# Mutational analysis of a minibinder against endoribonuclease L-PSP

The target is endoribonuclease L-PSP from Halobacteria.

Target sequence: MKRIISTSDAPEAIGAYSQATAAGDLLFSAGQIALTPEGEMLADEPVAVQTRQCLENIKAILESEGLSTQHVLKTTIYLDDIADFEEANEAYGEYFADNPPARSAFEVGALPKGAAVEIEAIATTE

Starting binder sequence: GLFKPFAKKFKSKEEYYAYMEAAREKLKEKLKAAGELSEEEKLEEIIEFGRQMRKAYRELLAQ

Here is the predicted structure of the unmutated complex.
């Protein structure tokens, strides 16, 4: 049965989407850009700073369900410019050093609000 | 667009952030003064600004 997940510790979902949804043993986060829970958009910060904010947002969503980054099975990293990959990857590694999830990373044409990076996650609820 | 490409090299992260903060404020002022720009056109200016600043930051890190 589908569950809608919402927490005040992650940026408010404004529009036709939820911060995350879950069904059975799987949770699916919305793609996260470097928007803080208070509504500040960090679009002009270096990609490492933006990557950390994306992952803090995902972490907050997981924690609202009693989960941690260790429950993440798959991430997808969307980059405004693939030249930023090494910097994004270093920041990303701070969150996924042990038993990291499967990952895709690639460049897209543009991201919302001028973001340099967007990250989404699929996690196990077990 | 409102923010012209540049080739400035920065010597430190401190110099980069000082420049970026000032340039961001100038862009905000130009966007306010450009009252006939659509929201999409304003977003394109923000995207281009971010791309150029991040390129300069990558070059700083590569020194």
């Amino acid at each position: 049965m589908k569950r809608i997940i919402s927490t005040s510790d992650a940026p408010e979902a404004i529009g036709a989407y939820s911060q995350a949804t879950a069904a059975g043993d799987l949770l699916f986060s919305a793609g996260q850009i470097a928007l803080t829970p208070e509504g500040e958009m960090l679009a002009d910060e270096p990609v490492a700073v933006q990557t950390r904010q994306c992952l803090e947002n995902i972490k907050a969503i997981l924690e609202s369900e009693g989960l941690s980054t260790q429950h993440v099975l798959k991430t997808t990293i969307y980059l405004d410019d693939i030249a930023d990959f090494e910097e994004a990857n270093e920041a990303y590694g701070e969150y996924f050093a042990d038993n990291p999830p499967a990952r895709s990373a690639f460049e897209v044409g543009a991201l919302p609000k001028g973001a340099a990076v967007e990250i989404e996650a699929i996690a196990t609820t077990e | 667009g409102l923010f012209k490409p540049f080739a400035k090299k920065f010597k430190s992260k401190e110099e980069y952030y000082a420049y970026m903060e000032a340039a961001r404020e100038k862009l905000k002022e130009k966007l306010k003064a450009a009252g006939e720009l659509s929201e999409e056109e304003k977003l394109e200016e923000i995207i281009e600004f971010g791309r150029q600043m991040r390129k300069a930051y990558r070059e700083l890190l590569a020194q």

All structures and mutational effects described here are computational predictions, not measurements.

## 1. M20F and I47V

With binder mutations M20F and I47V, predicted binding holds about steady against the starting design, which remains the baseline. In helix 1, Met20 packs against the target's Asp44, whereas Phe20 only grazes it. In helix 2, the smaller Val47 rests against the target's Gly114, which Ile47 scarcely reaches. Gains and losses elsewhere may offset each other.

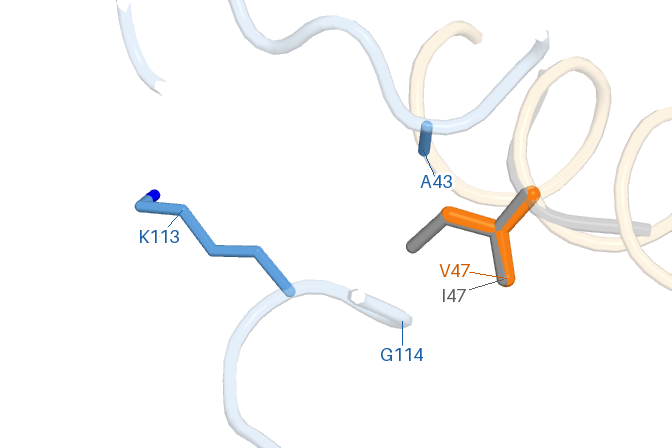
I47V near target Ala43, Lys113 and Gly114, with the old side chain in gray, the new one in orange and target residues in blue. Throughout, dashed lines are the polar contacts of just the one model drawn; the text goes by what most predictions agree on, which may be fewer bonds.

## 2. K28R

K28R is predicted to stabilize the complex and becomes the baseline. Lys28, in binder helix 1, has no persistent target contact. Arg28 forms salt bridges with Glu40 and Asp44 and hydrogen-bonds to the Met41 backbone, all in one acidic target loop. The pose shifts, and the binder's Arg24 and Arg51 lose their salt bridges. Since the charge is unchanged, the advantage probably lies in arginine's reach and its broad guanidinium group, which can engage several acceptors at once.

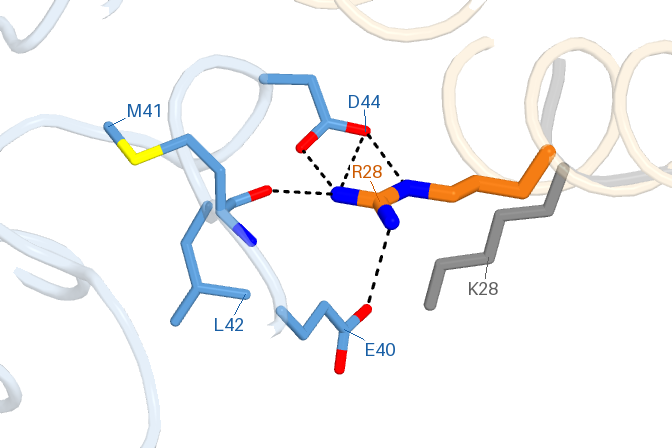
K28R with target Glu40, Met41 and Asp44, the old binder superposed on the new pose.

## 3. L61F

The mutation modeled here is L61F, and it appears to leave binding essentially unaffected, so it is not retained. Leu61, near the end of binder helix 2, only brushes the target's Ala83, and Phe61 makes no lasting contact. The position seems too peripheral for extra bulk to matter.

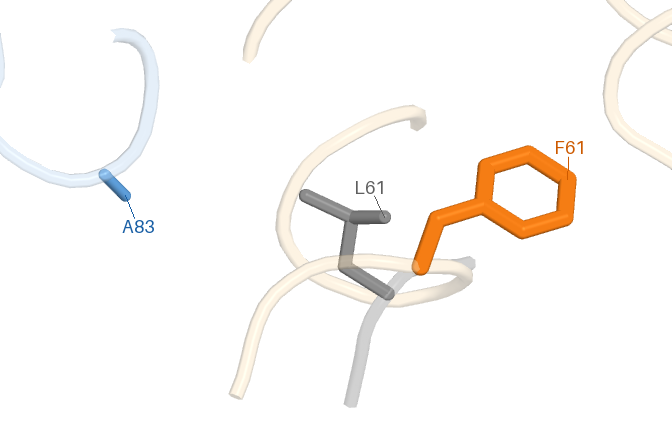
L61F beside target Ala83.

## 4. M53I and R54H

With M53I and R54H, predicted binding deteriorates sharply from the baseline, and the binder cannot be placed reliably. In its helix 2, Met53 lies against the target's Asp44 and Glu45, while Arg54 hydrogen-bonds to the backbone of Ala43 and Gly114 and packs against Ala116. Histidine is shorter than arginine and mostly uncharged, and branched isoleucine is less adaptable than methionine. Either change could be responsible.

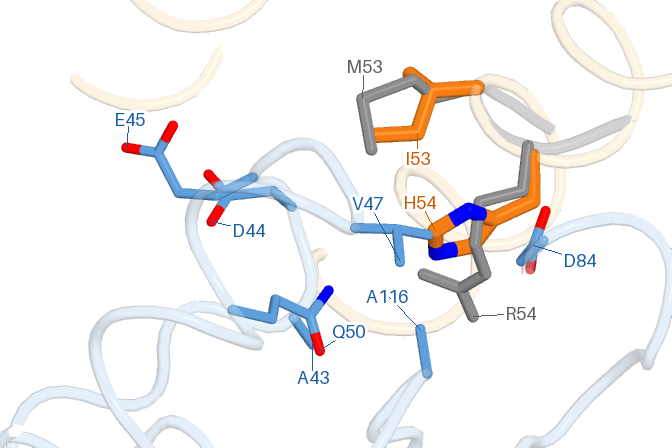
M53I and R54H overlaid on the earlier pose, near target Ala43, Asp44, Glu45 and Ala116.

## 5. R28L

R28L is predicted to destabilize the complex severely, leaving no dependable binding mode. Leucine can supply neither the salt bridges that the binder's Arg28 makes with target Glu40 and Asp44 nor its hydrogen bond to the Met41 backbone. This supports a polar anchoring role for Arg28, which is kept.

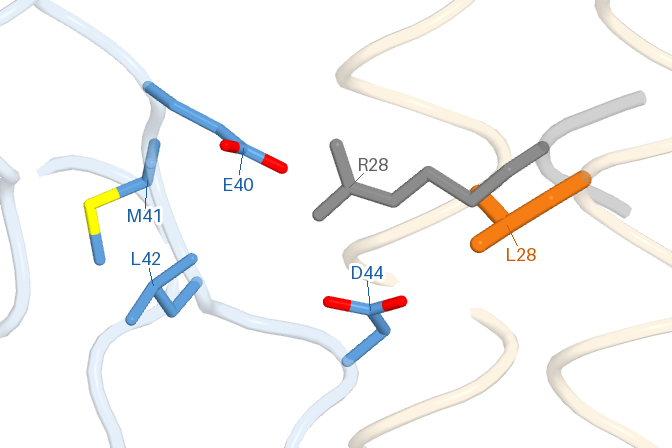
R28L beside target Glu40, Met41 and Asp44.

## 6. G50E and M53E

This model combines G50E and M53E, which appear to impair binding greatly, with the binder's position becoming uncertain. In baseline helix 2, Gly50 just reaches the target's Ala43 and Asp44, and Met53 packs against Asp44 and Glu45. New carboxylates would probably repel this acidic loop, and a side chain at position 50 may also crowd it. The effects cannot be separated.

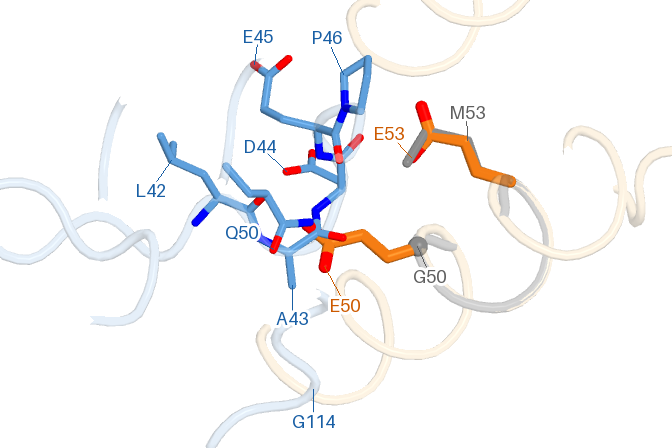
G50E and M53E overlaid on the earlier pose, near target Ala43, Asp44 and Glu45.

## 7. I46K and I47V

With I46K and I47V, predicted binding improves over the baseline, and both helix 2 mutations are carried forward. The binder's Ile46 simply packs against target Ala43 and Asp44. Lys46 keeps the Asp44 contact, forms a salt bridge with Glu40 and takes over the hydrogen bond to the Met41 backbone from binder Arg28, which now also pairs with Glu45. Val47 retains the contact of Ile47 with target Gly114 but not with Lys113, which binder Leu43 picks up. Added positive charge at the acidic loop is a plausible explanation, although neither mutation is tested alone.

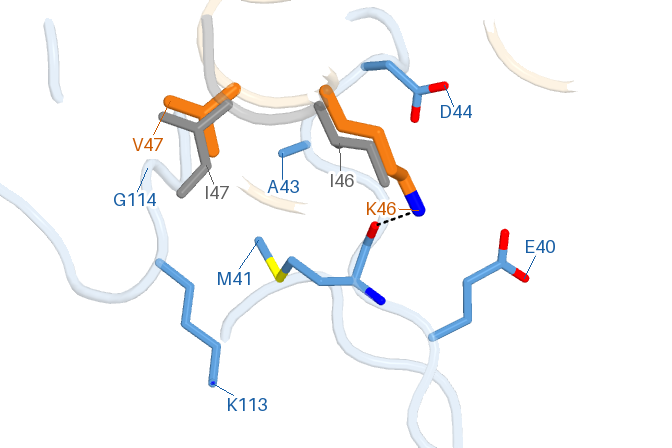
I46K and I47V with target Glu40, Met41, Asp44, Lys113 and Gly114.

## 8. Y17R and M53Y

Together, Y17R and M53Y are predicted to destabilize the complex and are not adopted. In binder helix 1, Tyr17 has only a marginal contact with target Glu87, and Arg17 finds no regular partner. Tyr53 loses the packing of Met53 against target Glu45 and Pro46, and the salt bridge from binder Arg54 to target Asp80 disappears. A rigid ring may fit here less well than methionine, though Y17R could also contribute.

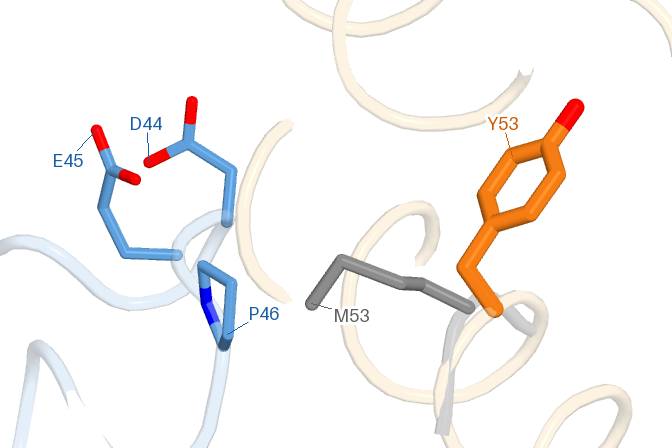
M53Y beside target Asp44, Glu45 and Pro46.

## 9. R24Y

In this case the model carries R24Y, which appears to impair binding markedly. Arg24, in binder helix 1, lies along target Asp44, Glu45 and Pro46, hydrogen-bonding to the Asp44 backbone and forming a salt bridge with Glu45. Tyr24 still packs against both acidic residues and hydrogen-bonds to Glu45, but the other interactions go, as does the salt bridge between binder Arg54 and target Asp80. A neutral hydrogen-bond donor seems a poor substitute for a cation here.

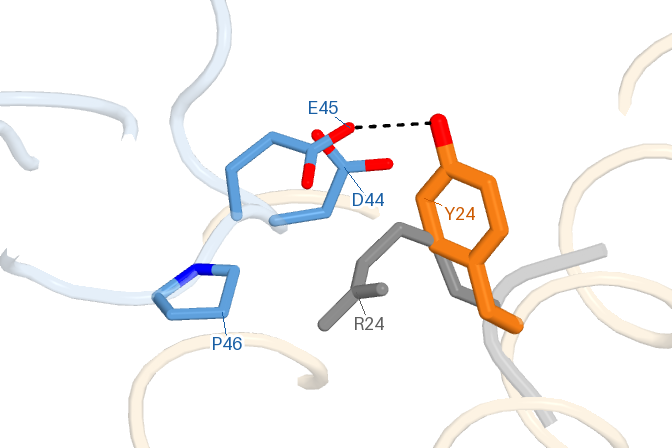
R24Y beside target Asp44, Glu45 and Pro46.

## 10. A7P

With A7P, predicted binding improves over the baseline, and the mutation is retained. Neither alanine nor proline maintains a target contact from this position in the binder's N-terminal loop, so the contacts do not explain the gain. Proline restricts backbone rotation and may help to order the loop.

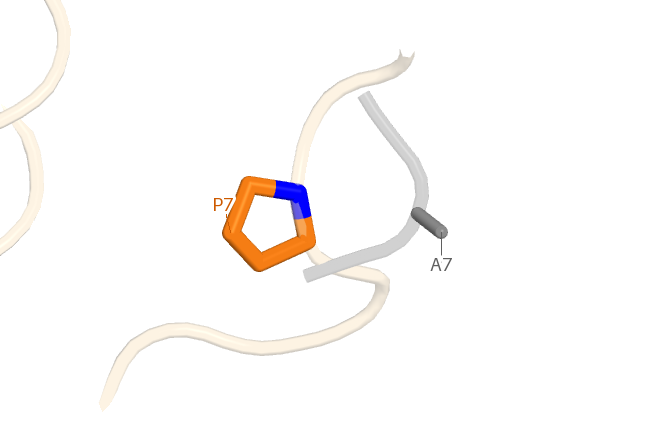
A7P, with the old binder superposed on the new pose and no target residue close enough to draw.

## 11. F6E and K46I

The combination of F6E and K46I is predicted to destabilize the complex greatly. Binder loop position 6 has no persistent target contact with either side chain. Ile46 returns to packing against target Ala43 and Asp44, giving up the bonds of Lys46 to Glu40 and the Met41 backbone, and binder Arg28 loses its salt bridge with target Glu45. These losses look unfavorable, but F6E prevents any firm attribution to position 46.

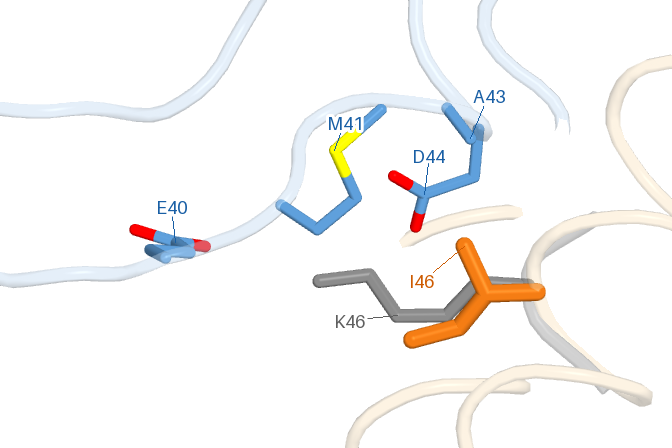
K46I with target Glu40, Met41, Ala43 and Asp44.

## 12. F3E and F6E

The modeled mutations are now F3E and F6E, and they appear to impair binding strongly. Neither binder loop position engages the target before or after. Nevertheless, binder Arg24 loses its hydrogen bond to the target's Asp44 backbone, and binder Met53 leaves target Glu45. The phenylalanines may support the binder's own fold, or the added negative charge may be unfavorable near an acidic surface.

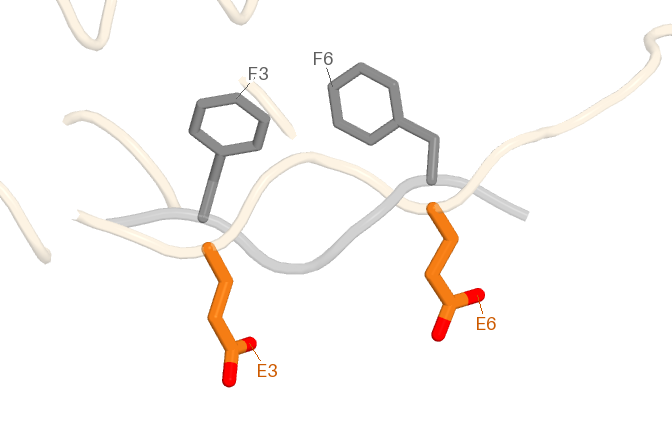
F3E and F6E, with no target residue close enough to draw.

## 13. F3E

With F3E alone, predicted binding deteriorates from the baseline, though less than with the double mutant. Neither Phe3 nor Glu3 holds a target contact, and the only change at the interface is a new hydrogen bond from binder Tyr17 to target Glu87. The contacts do not account for the decline.

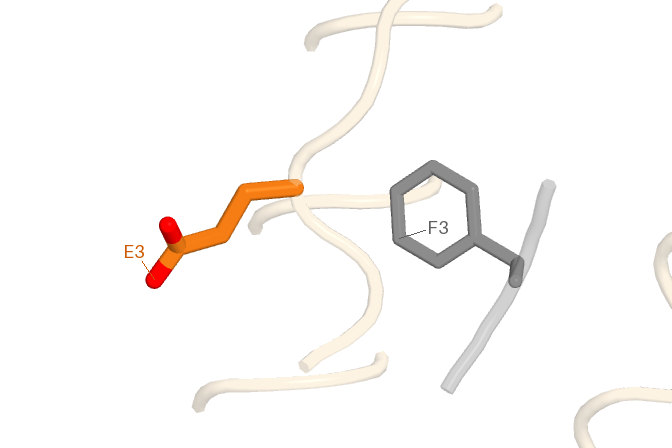
F3E, with the old binder superposed on the new pose and no target residue near enough to show.

## 14. F6E and L31I

F6E with L31I is predicted to destabilize the complex substantially. Like loop position 6, position 31 in binder helix 1 makes no sustained target contact with either residue. Yet binder Arg24 and Lys46 lose their hydrogen bonds to the backbone of the target's acidic loop, suggesting an indirect disturbance. Every mutant containing F6E so far fares similarly, so L31I need not be the cause.

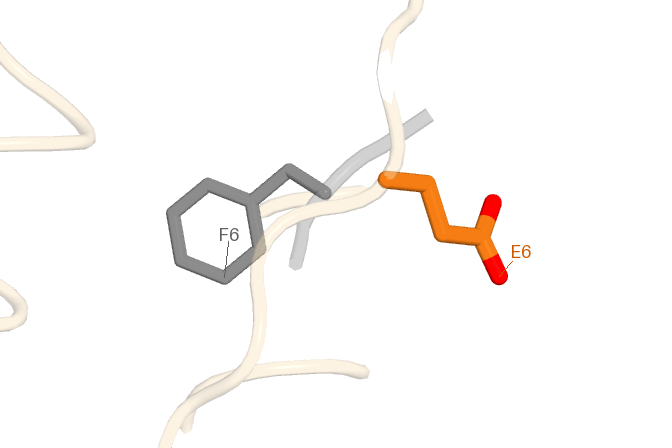
F6E, with no target residue within drawing range.

## 15. E39D

The change modeled here, E39D, appears to have little effect on binding and is not kept. It shortens a side chain in binder helix 2 while preserving its charge, and neither form interacts consistently with the target.

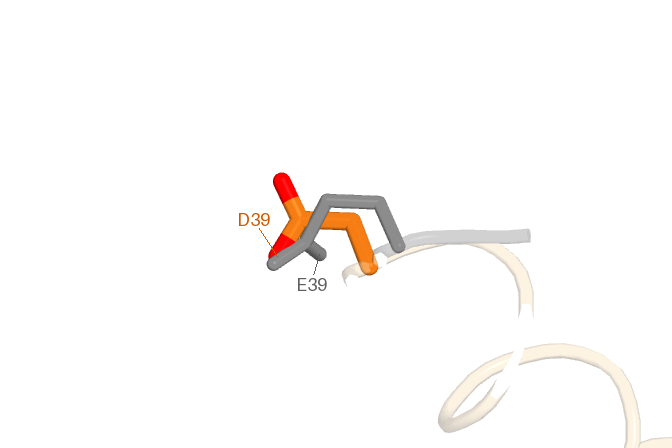
E39D, with no target residue close enough to draw.

## 16. M20F

With M20F alone, predicted binding deteriorates relative to the baseline. The binder's Met20 has no stable target contact in this background, whereas Phe20 packs against target Asp44, Glu45 and Pro46. However, binder Arg24 and Lys46 lose their hydrogen bonds to the target backbone, and binder Met53 leaves target Glu45. The ring may displace more useful interactions. The roughly neutral result in mutant 1 involves a different background and a second mutation.

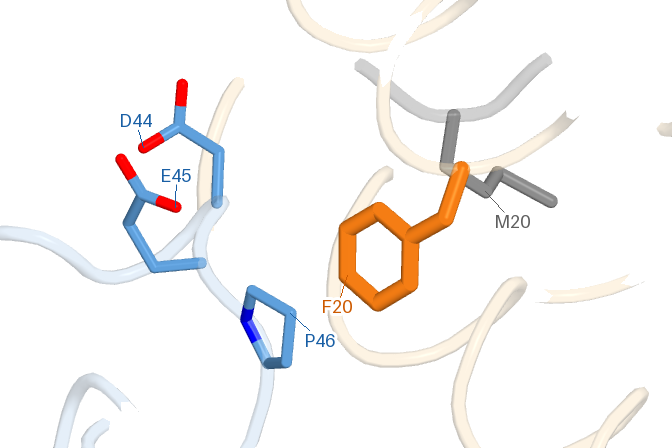
M20F beside target Asp44, Glu45 and Pro46.

## 17. F6E

F6E alone is predicted to destabilize the complex severely. The position again has no steady target contact, but binder Met53 loses its packing against target Glu45 while binder Tyr17 and Met20 gain contacts with target Glu87 and Pro46, respectively. A structural role for Phe6 is plausible but unproven. Because F6E suffices for a large decline, mutants 11 and 14 say little about K46I or L31I.

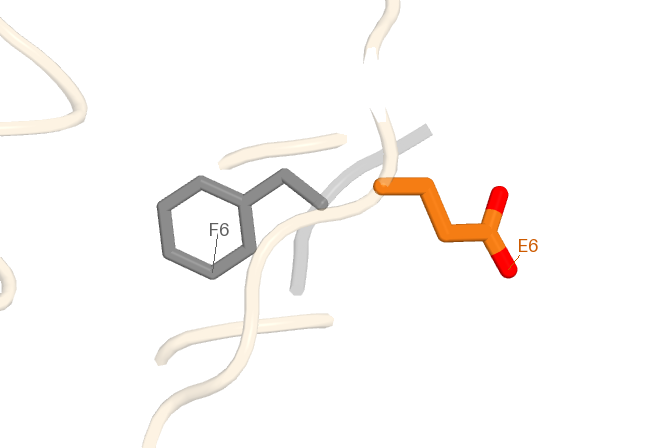
F6E on its own, with no target residue near enough to show.

## What the predictions favor

The best design is mutant 10, which carries A7P, K28R, I46K and I47V. Its interface is modeled with confidence, and its predicted binding is far better than that of the starting design.

Final binder sequence: GLFKPFPKKFKSKEEYYAYMEAAREKLREKLKAAGELSEEEKLEEKVEFGRQMRKAYRELLAQ

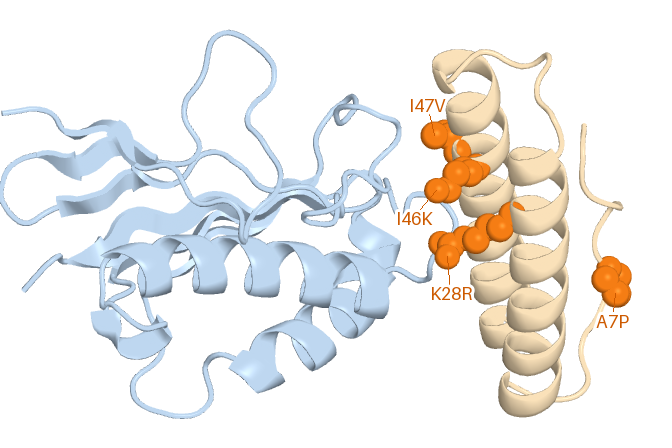
The final complex, with the target in pale blue, the binder in pale orange and the side chains that differ from the start as orange spheres.

The predictions favor long, positively charged side chains facing the target's acidic loop from Glu40 to Pro46. Arginine is preferred to tyrosine at binder position 24, and to lysine or leucine at 28. Lysine at 46, introduced together with Val47, adds a salt bridge and a backbone hydrogen bond. Binder Arg54 and Arg58 pair with a second acidic site, target Asp80 and Asp81, although their individual contributions are untested.

Nonpolar binder residues complete the modeled interface: Leu43 against target Met41 and Lys113, Val47 against Gly114, Phe49 against Asp44, and Met53 against Glu45 and Pro46. Every mutant replacing Met53 fares worse, though each carries a second mutation. Away from the interface, the binder's loop favors Phe3, Phe6 and Pro7.

The predictions argue against removing the positive charge at binder position 24 or 28, placing glutamates at 50 and 53 together, adding a phenylalanine at 20, or replacing the loop phenylalanines with glutamate. Extra packing does not appear to compensate for lost polar bonds to the target's acidic loop.